# A nanobody against Rossellomorea signal peptidase I

The target was signal peptidase I from Rossellomorea, or possibly one domain of it, a member of the enzyme family that cleaves signal peptides from exported proteins. The site was a stretch of β-strands flanked by a helix and by loops bearing basic residues.

Target sequence: MLANQEAIHLISNVMKKHKWIDLLAQGTSMFPYIQDGDVCTFVTCSPAELQKGDTALYHTVQGKLVTHRFVKQQTINEDTFYIFKGDTNLGFDEPVGDQQIVGKLIYIKRRRRRISAESVRSILWSKAILLLPYLSQWLRSYLNSRDTVRN

Starting nanobody: EVQLVESGGGLVQAGGSLRLFCAASGFFVDNYPTAWLRQAPGKRREWVATISMTGFTEYADSVKDRFTISRDNAKNTVSLQMNSLKPEDTAIYFCARGKILGGVEDEDDFEYWGQGTQVTVSS

The predicted pose of the binder on its target:
Amino acid sequence: MLANQEAIHLISNVMKKHKWIDLLAQGTSMFPYIQDGDVCTFVTCSPAELQKGDTALYHTVQGKLVTHRFVKQQTINEDTFYIFKGDTNLGFDEPVGDQQIVGKLIYIKRRRRRISAESVRSILWSKAILLLPYLSQWLRSYLNSRDTVRN
Amino acid sequence: EVQLVESGGGLVQAGGSLRLFCAASGFFVDNYPTAWLRQAPGKRREWVATISMTGFTEYADSVKDRFTISRDNAKNTVSLQMNSLKPEDTAIYFCARGKILGGVEDEDDFEYWGQGTQVTVSS
């Protein structure tokens, strides 16, 4: 889903005022951890407090909202940037500035069930998906095959 | 048809406790944020507490640590447990369903409202 600058401004204002937001997830880049149609709760966070494996919401310079997994901080020309990766992507996202980070994921609702980002299962998945790059490749291949059959 | 019906209001002495219930029909309570708001005589409606679609909870500073919002998905109800009640808590309490997007503190953030239930705290 593409978001324009008005939608980004609205979401940022809600986060400044209320410190949390629920958003409907779209897409497959965080499959199976986040699935299409899940409801995700993000809370405001200090970007410097993000830990490897956390999932965060950020906006791109093109005005798109992205929910991906935090990998590391990186210094480029003495500025700090934040590096994210989709669970089903092989490569890292373009570096993200601190002003682009909207919030950190804390809960996922799928149908009638809640998944905490702090649960043991969530933490183990975050470690596995970052340590085993072939897993991302396999997931992308599976999704390509599955979507062809469903369509 | 979306409906919200509050119950459990009444008269209680200061320091006492009361539990309010909001019965929802026409939708599942875990598919929308639900909030409690209250209106004291002569005052504007004020936000009290919210439970999000995922179960995340937030409270107004004036009720924090005294009130607890909770949800029972099987009964399709949202509850507000009110402890250590003060005369300042006297108000009509409303249950309201918020929009899917967050930001559920202002009156304009809510699409559907119950009729309200009176809570009176005597000194």

All structures and binding outcomes here came from computation, and none was measured. Numbering runs sequentially along each chain and follows no antibody scheme.

At the start, the nanobody's CDR1 faced target K109 and R112, CDR2 lay across the strands, and CDR3 reached target K17 and H18. Each candidate was made from the best design so far, called the working design, and compared with it.

## CDR1 and the strand surface

The first candidate carried N31D, at a CDR1 asparagine that hydrogen-bonded to target K109. Computed binding went down. The complex could not be modelled reliably, so there were no contacts to explain why an acid fared poorly so near a lysine.

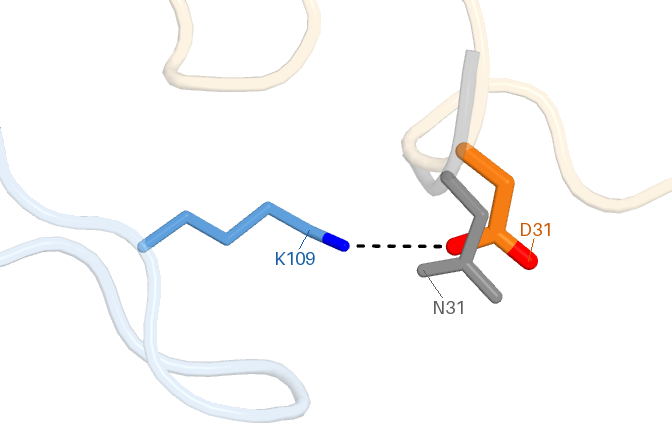
N31D beside target K109, with the old side chain gray, the new one orange and the target blue. Only one of the repeated predictions is pictured each time, with dashes for its possible hydrogen bonds; the discussion ignores those that don't recur across predictions.

D30N/T54Y/F56H changed three positions. Binder D30 had formed salt bridges with target K109 and R112, T54 had hydrogen-bonded to target T41, and F56 had rested against target W20, T41, V43, I106 and Y107. Predicted affinity was far lower, and the binding geometry was uncertain. Lost charge, crowding at 54 or a more polar ring at 56 could each have contributed.

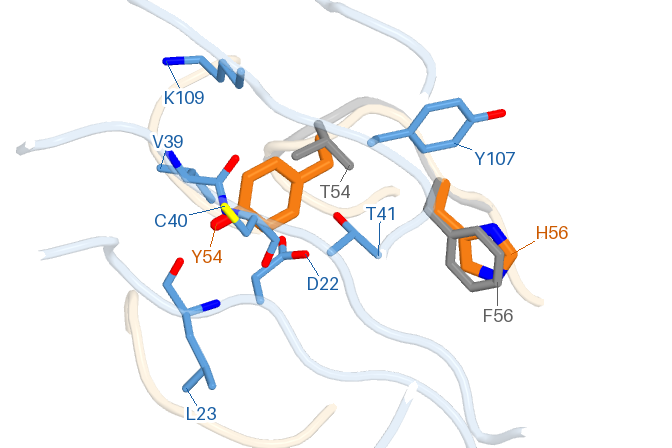
T54Y and F56H laid onto the earlier pose, near target V39, T41, Y107 and K109.

## Around target W20 and the basic patch

In E58M/V104K, both replaced residues had touched target W20, the glutamate through a hydrogen bond and the valine through packing. This candidate outperformed the start in silico and became the working design. M58 now lay against W20, and K104 against target H18 and W20. Long aliphatic chains may have suited these rings, though neither mutation could be credited alone.

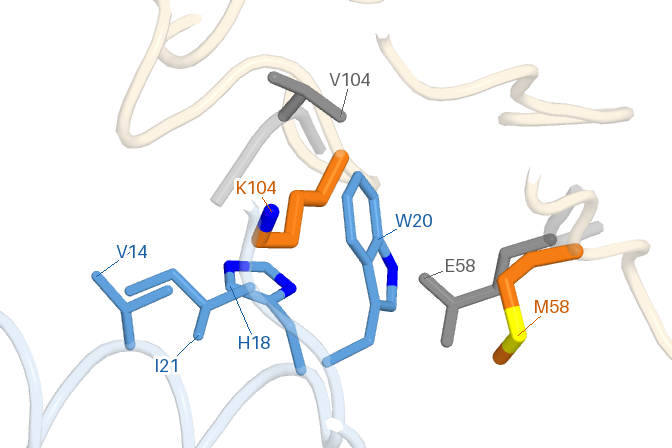
E58M and V104K with target V14, H18, W20 and I21.

Next came M53L/M58D/D109T. Binder M53 had contacted target D22 and V39, M58 had leaned on W20, and D109 had only grazed H18. The modelled interaction got weaker. L53 kept its backbone hydrogen bond to D22 but stopped packing against it, D58 hydrogen-bonded to W20, and T109 found no steady partner. Binder K104 also left W20, and D30 traded its K109 salt bridge for a backbone hydrogen bond, so the cause may have been shared.

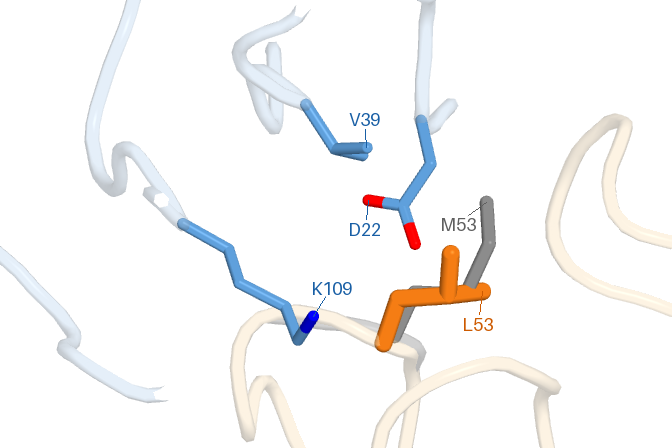
M53L with target D22, V39 and K109.

D30Q/K104E replaced the aspartate paired with target K109 and R112 and the lysine lying on target H18 and W20. Computed binding dropped sharply, leaving no dependable model of the complex. Removing an acid from the basic patch was a plausible cause, but the charge reversal at 104 could also have mattered.

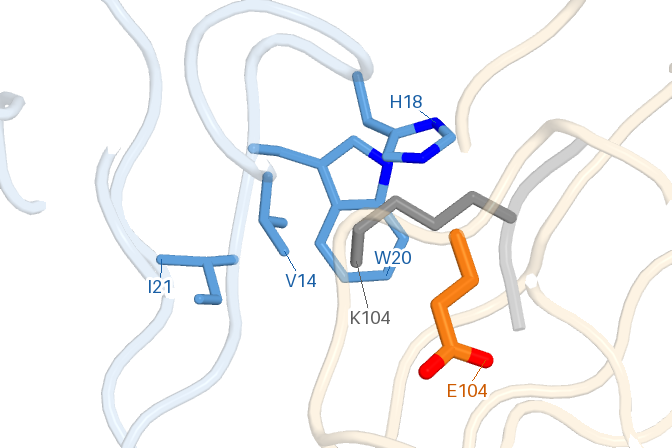
K104E with target V14, H18, W20 and I21.

D30P/I100M altered that same salt-bridging aspartate and a CDR3 isoleucine that brushed target D22. It underperformed by a wide margin in silico and could not be placed with confidence. Proline lacks a charge and restricts the backbone, either of which might have disturbed CDR1, although I100M was not tested separately.

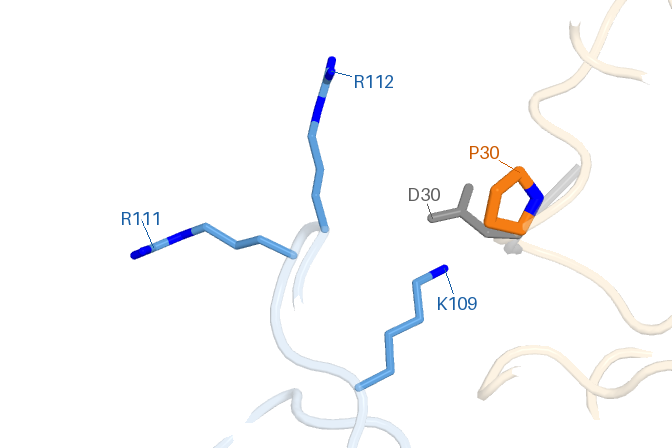
D30P with target K109, R111 and R112.

M58K changed only the CDR2 methionine resting on target W20. Predicted affinity was higher, and the mutation was carried forward. K58 hydrogen-bonded to the backbone of target H18, and binder E105 also gained a bond to H18, while T54 lost its packing on target T41 and G55 its bond to R114. Lysine's reach and donor group probably suited a backbone carbonyl at the helix end, to which methionine or a carboxylate could not donate.

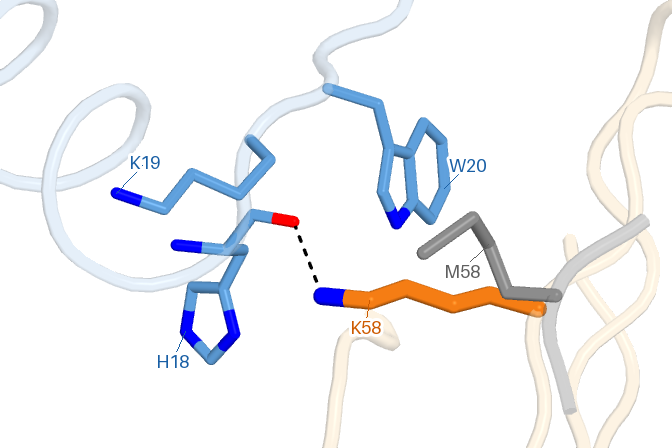
M58K with target H18, K19 and W20.

D30E/E105S/D106Q involved three acids: D30 was paired with target R112, E105 bonded to H18, and D106 paired with K17. The modelled interaction got much weaker. E30 still reached R112 and S105 still bonded to H18, but the packing at 105 disappeared, Q106 exchanged the salt bridge for a hydrogen bond and packing, and binder K58 lost H18. Reduced negative charge beside the helix may explain part of the fall.

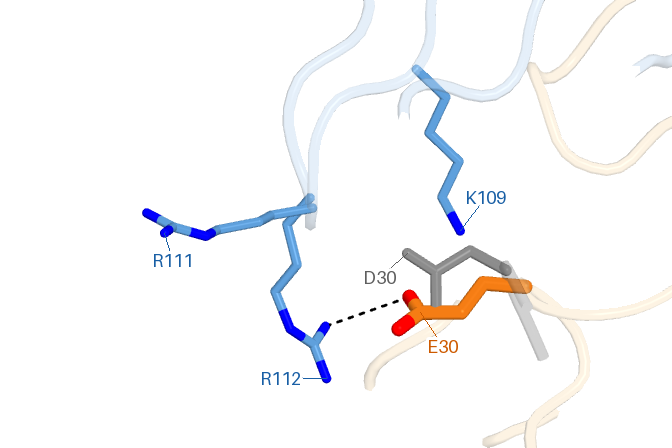
D30E with target K109, R111 and R112.

## CDR2 beside target D22

F28P/M53I combined changes to a phenylalanine that skimmed target R112 and the methionine against target D22 and V39. Computed binding went down. P28 had no persistent contact, while I53 kept the backbone bond to D22 but packed against V39 and K109. Either CDR1 shape or CDR2 fit could have been responsible.

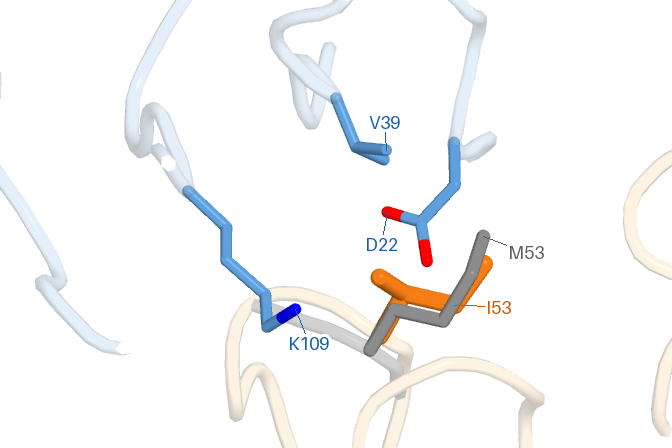
M53I, from the double mutant, with target D22, V39 and K109.

M53I was then made alone, again replacing the methionine beside D22 and V39. It too underperformed the working design in silico. The isoleucine showed the same shift toward K109, and binder T54 regained packing on target T41 while E105 lost its bond to H18. A flexible, unbranched chain seemed to fit better here, consistent with the earlier leucine candidate.

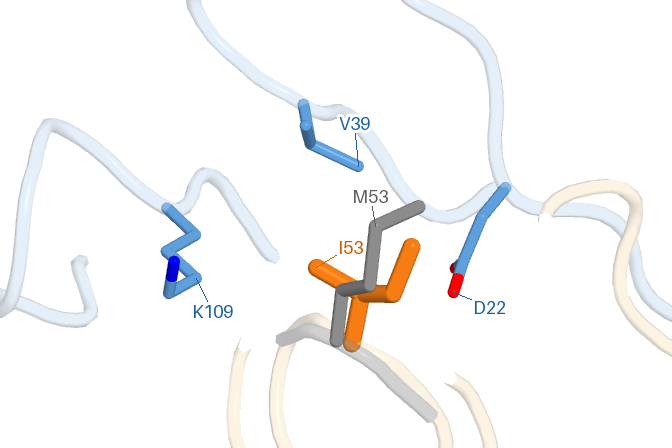
M53I alone, with target D22, V39 and K109.

## CDR3 along target H18 to D22

K104F put an aromatic ring in place of the lysine lying on target W20. Predicted affinity was lower. F104 still touched W20, and binder G55 regained its backbone bond to target R114, so the contacts did not explain the loss. A rigid, bulky side chain may have been awkward in this loop.

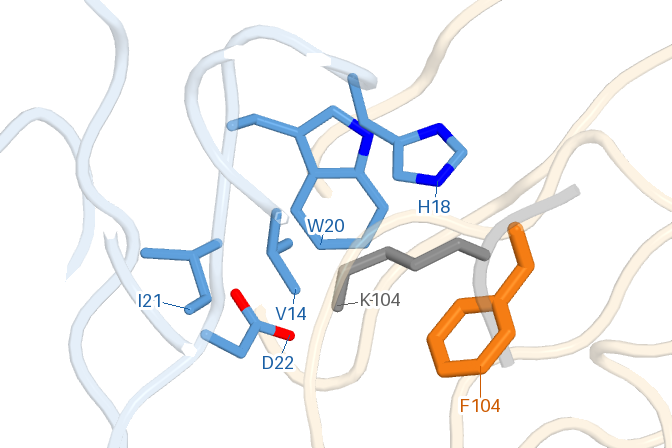
K104F with target H18, W20, I21 and D22.

I100F/G103S/K104V changed two residues without steady target contacts, along with the lysine on W20. The modelled interaction got stronger, and this became the working design. F100 remained unengaged and V104 stayed on W20, but S103 nestled against target H18, W20 and I21, hydrogen-bonding to H18 and W20, including the latter's backbone. Binder G102 gained a backbone-to-backbone bond with target D22, T54 bonded to R114, and E105 moved its hydrogen bond from H18 to W20, although M53 lost packing on D22. The small serine hydroxyl looked the likeliest contributor, but no candidate isolated it.

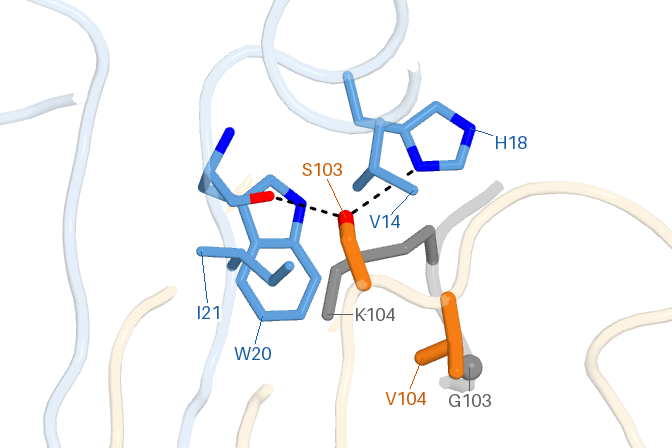
G103S and K104V, with the old binder laid onto the new pose, near target H18, W20 and I21.

## The arginines at the rim

F28P was now made by itself, at the ring that lightly touched target R112. Computed binding was essentially unchanged, and the working design kept F28. Proline made a similarly faint contact, while binder S103 lost its packing on target I21. The ring apparently contributed little in this background.

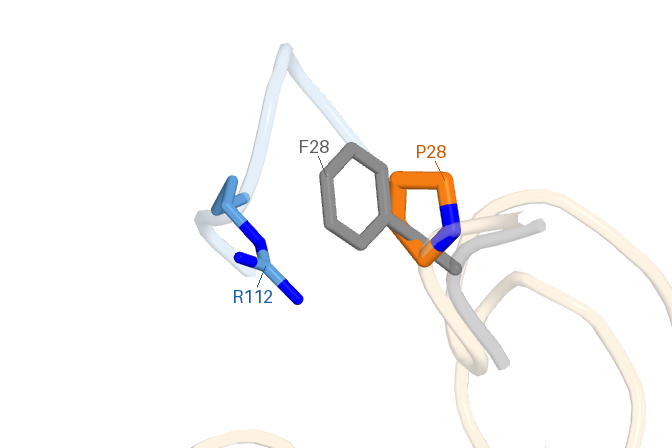
F28P with target R112.

G55D added a side chain to a CDR2 glycine in marginal contact with target R114. Predicted affinity fell. D55 lay against the arginine without forming a salt bridge, and binder T54 lost its backbone bond to it. The turn may have depended on glycine's small size or conformational freedom.

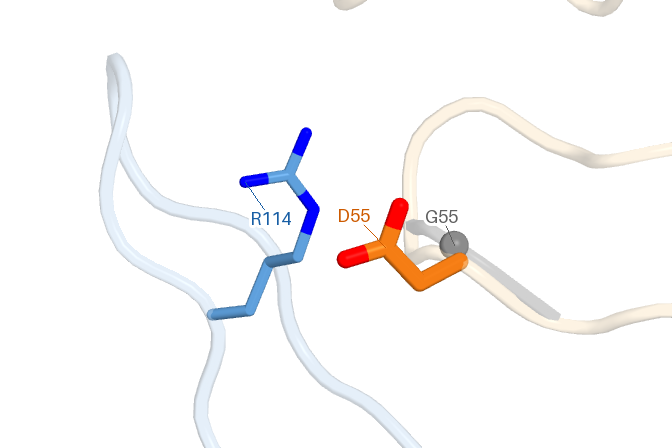
G55D with target R114.

## The nonpolar side chains of CDR3

L101F enlarged a leucine that by now sat against target L23 and L24. The candidate underperformed in silico. F101 kept L24 but lost L23, suggesting that a flat ring matched this hydrophobic patch less well than leucine did.

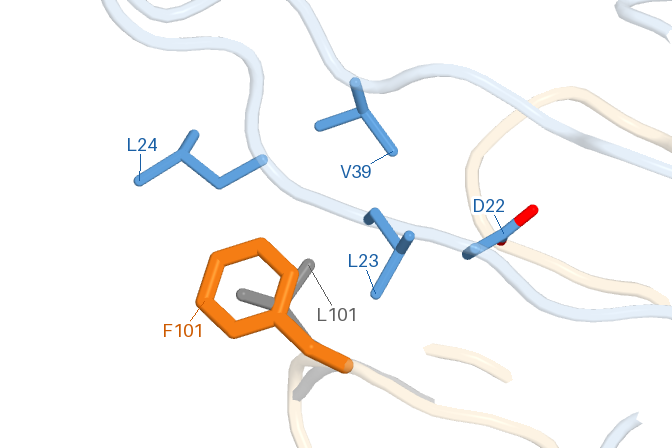
L101F with target D22, L23, L24 and V39.

V104A shortened the valine resting on target W20. Computed binding went up, and the mutation was kept. A104 only brushed target H18 and W20, while binder T54 lost its bond to R114 and S103 its packing on I21. These changes did not account for the gain, though a smaller residue may have eased the loop's fit.

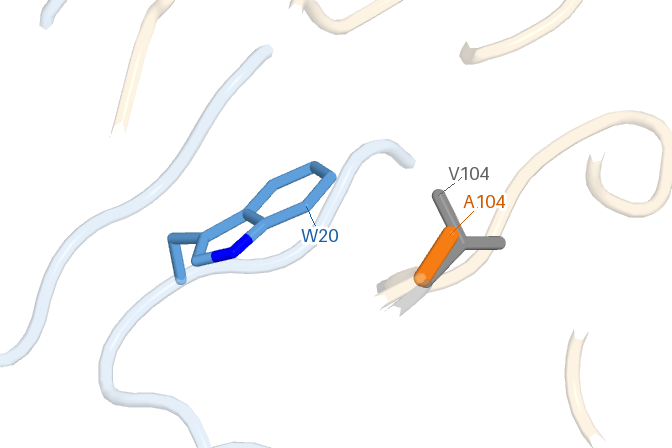
V104A with target W20.

## The interface as a whole

The best design carried E58K/I100F/G103S/V104A relative to the start. Its predicted affinity was far higher, and its interface was modelled with confidence.

Final nanobody: EVQLVESGGGLVQAGGSLRLFCAASGFFVDNYPTAWLRQAPGKRREWVATISMTGFTKYADSVKDRFTISRDNAKNTVSLQMNSLKPEDTAIYFCARGKFLGSAEDEDDFEYWGQGTQVTVSS

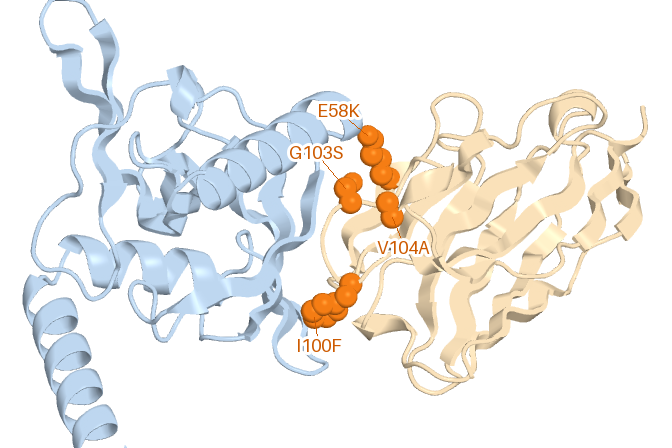
The final complex, with the target pale blue, the binder pale orange and side chains differing from the start as orange spheres.

In CDR1, the predictions favored aspartate at 30 and asparagine at 31, facing target K109 and R112. Every candidate that replaced D30 had far lower predicted affinity, although each carried other mutations.

In CDR2, they favored flexible methionine at 53, glycine at 55, and lysine at 58 reaching the target's H18 backbone. Binder T54 and aromatic F56 covered the strands but were only ever changed together. In CDR3, they favored leucine at 101 and a small residue at 104. Support for the hydrogen-bonding serine at 103 and the acids at 105 and 106, near target K17, H18 and W20, came only from combined mutations.

The predictions argued against aspartate at 31 or 55, branching at 53, and phenylalanine at 101 or 104. Despite the site's basic character, an added acid was no guarantee of stronger computed binding, and side-chain shape and hydrogen-bond placement appeared to be better guides.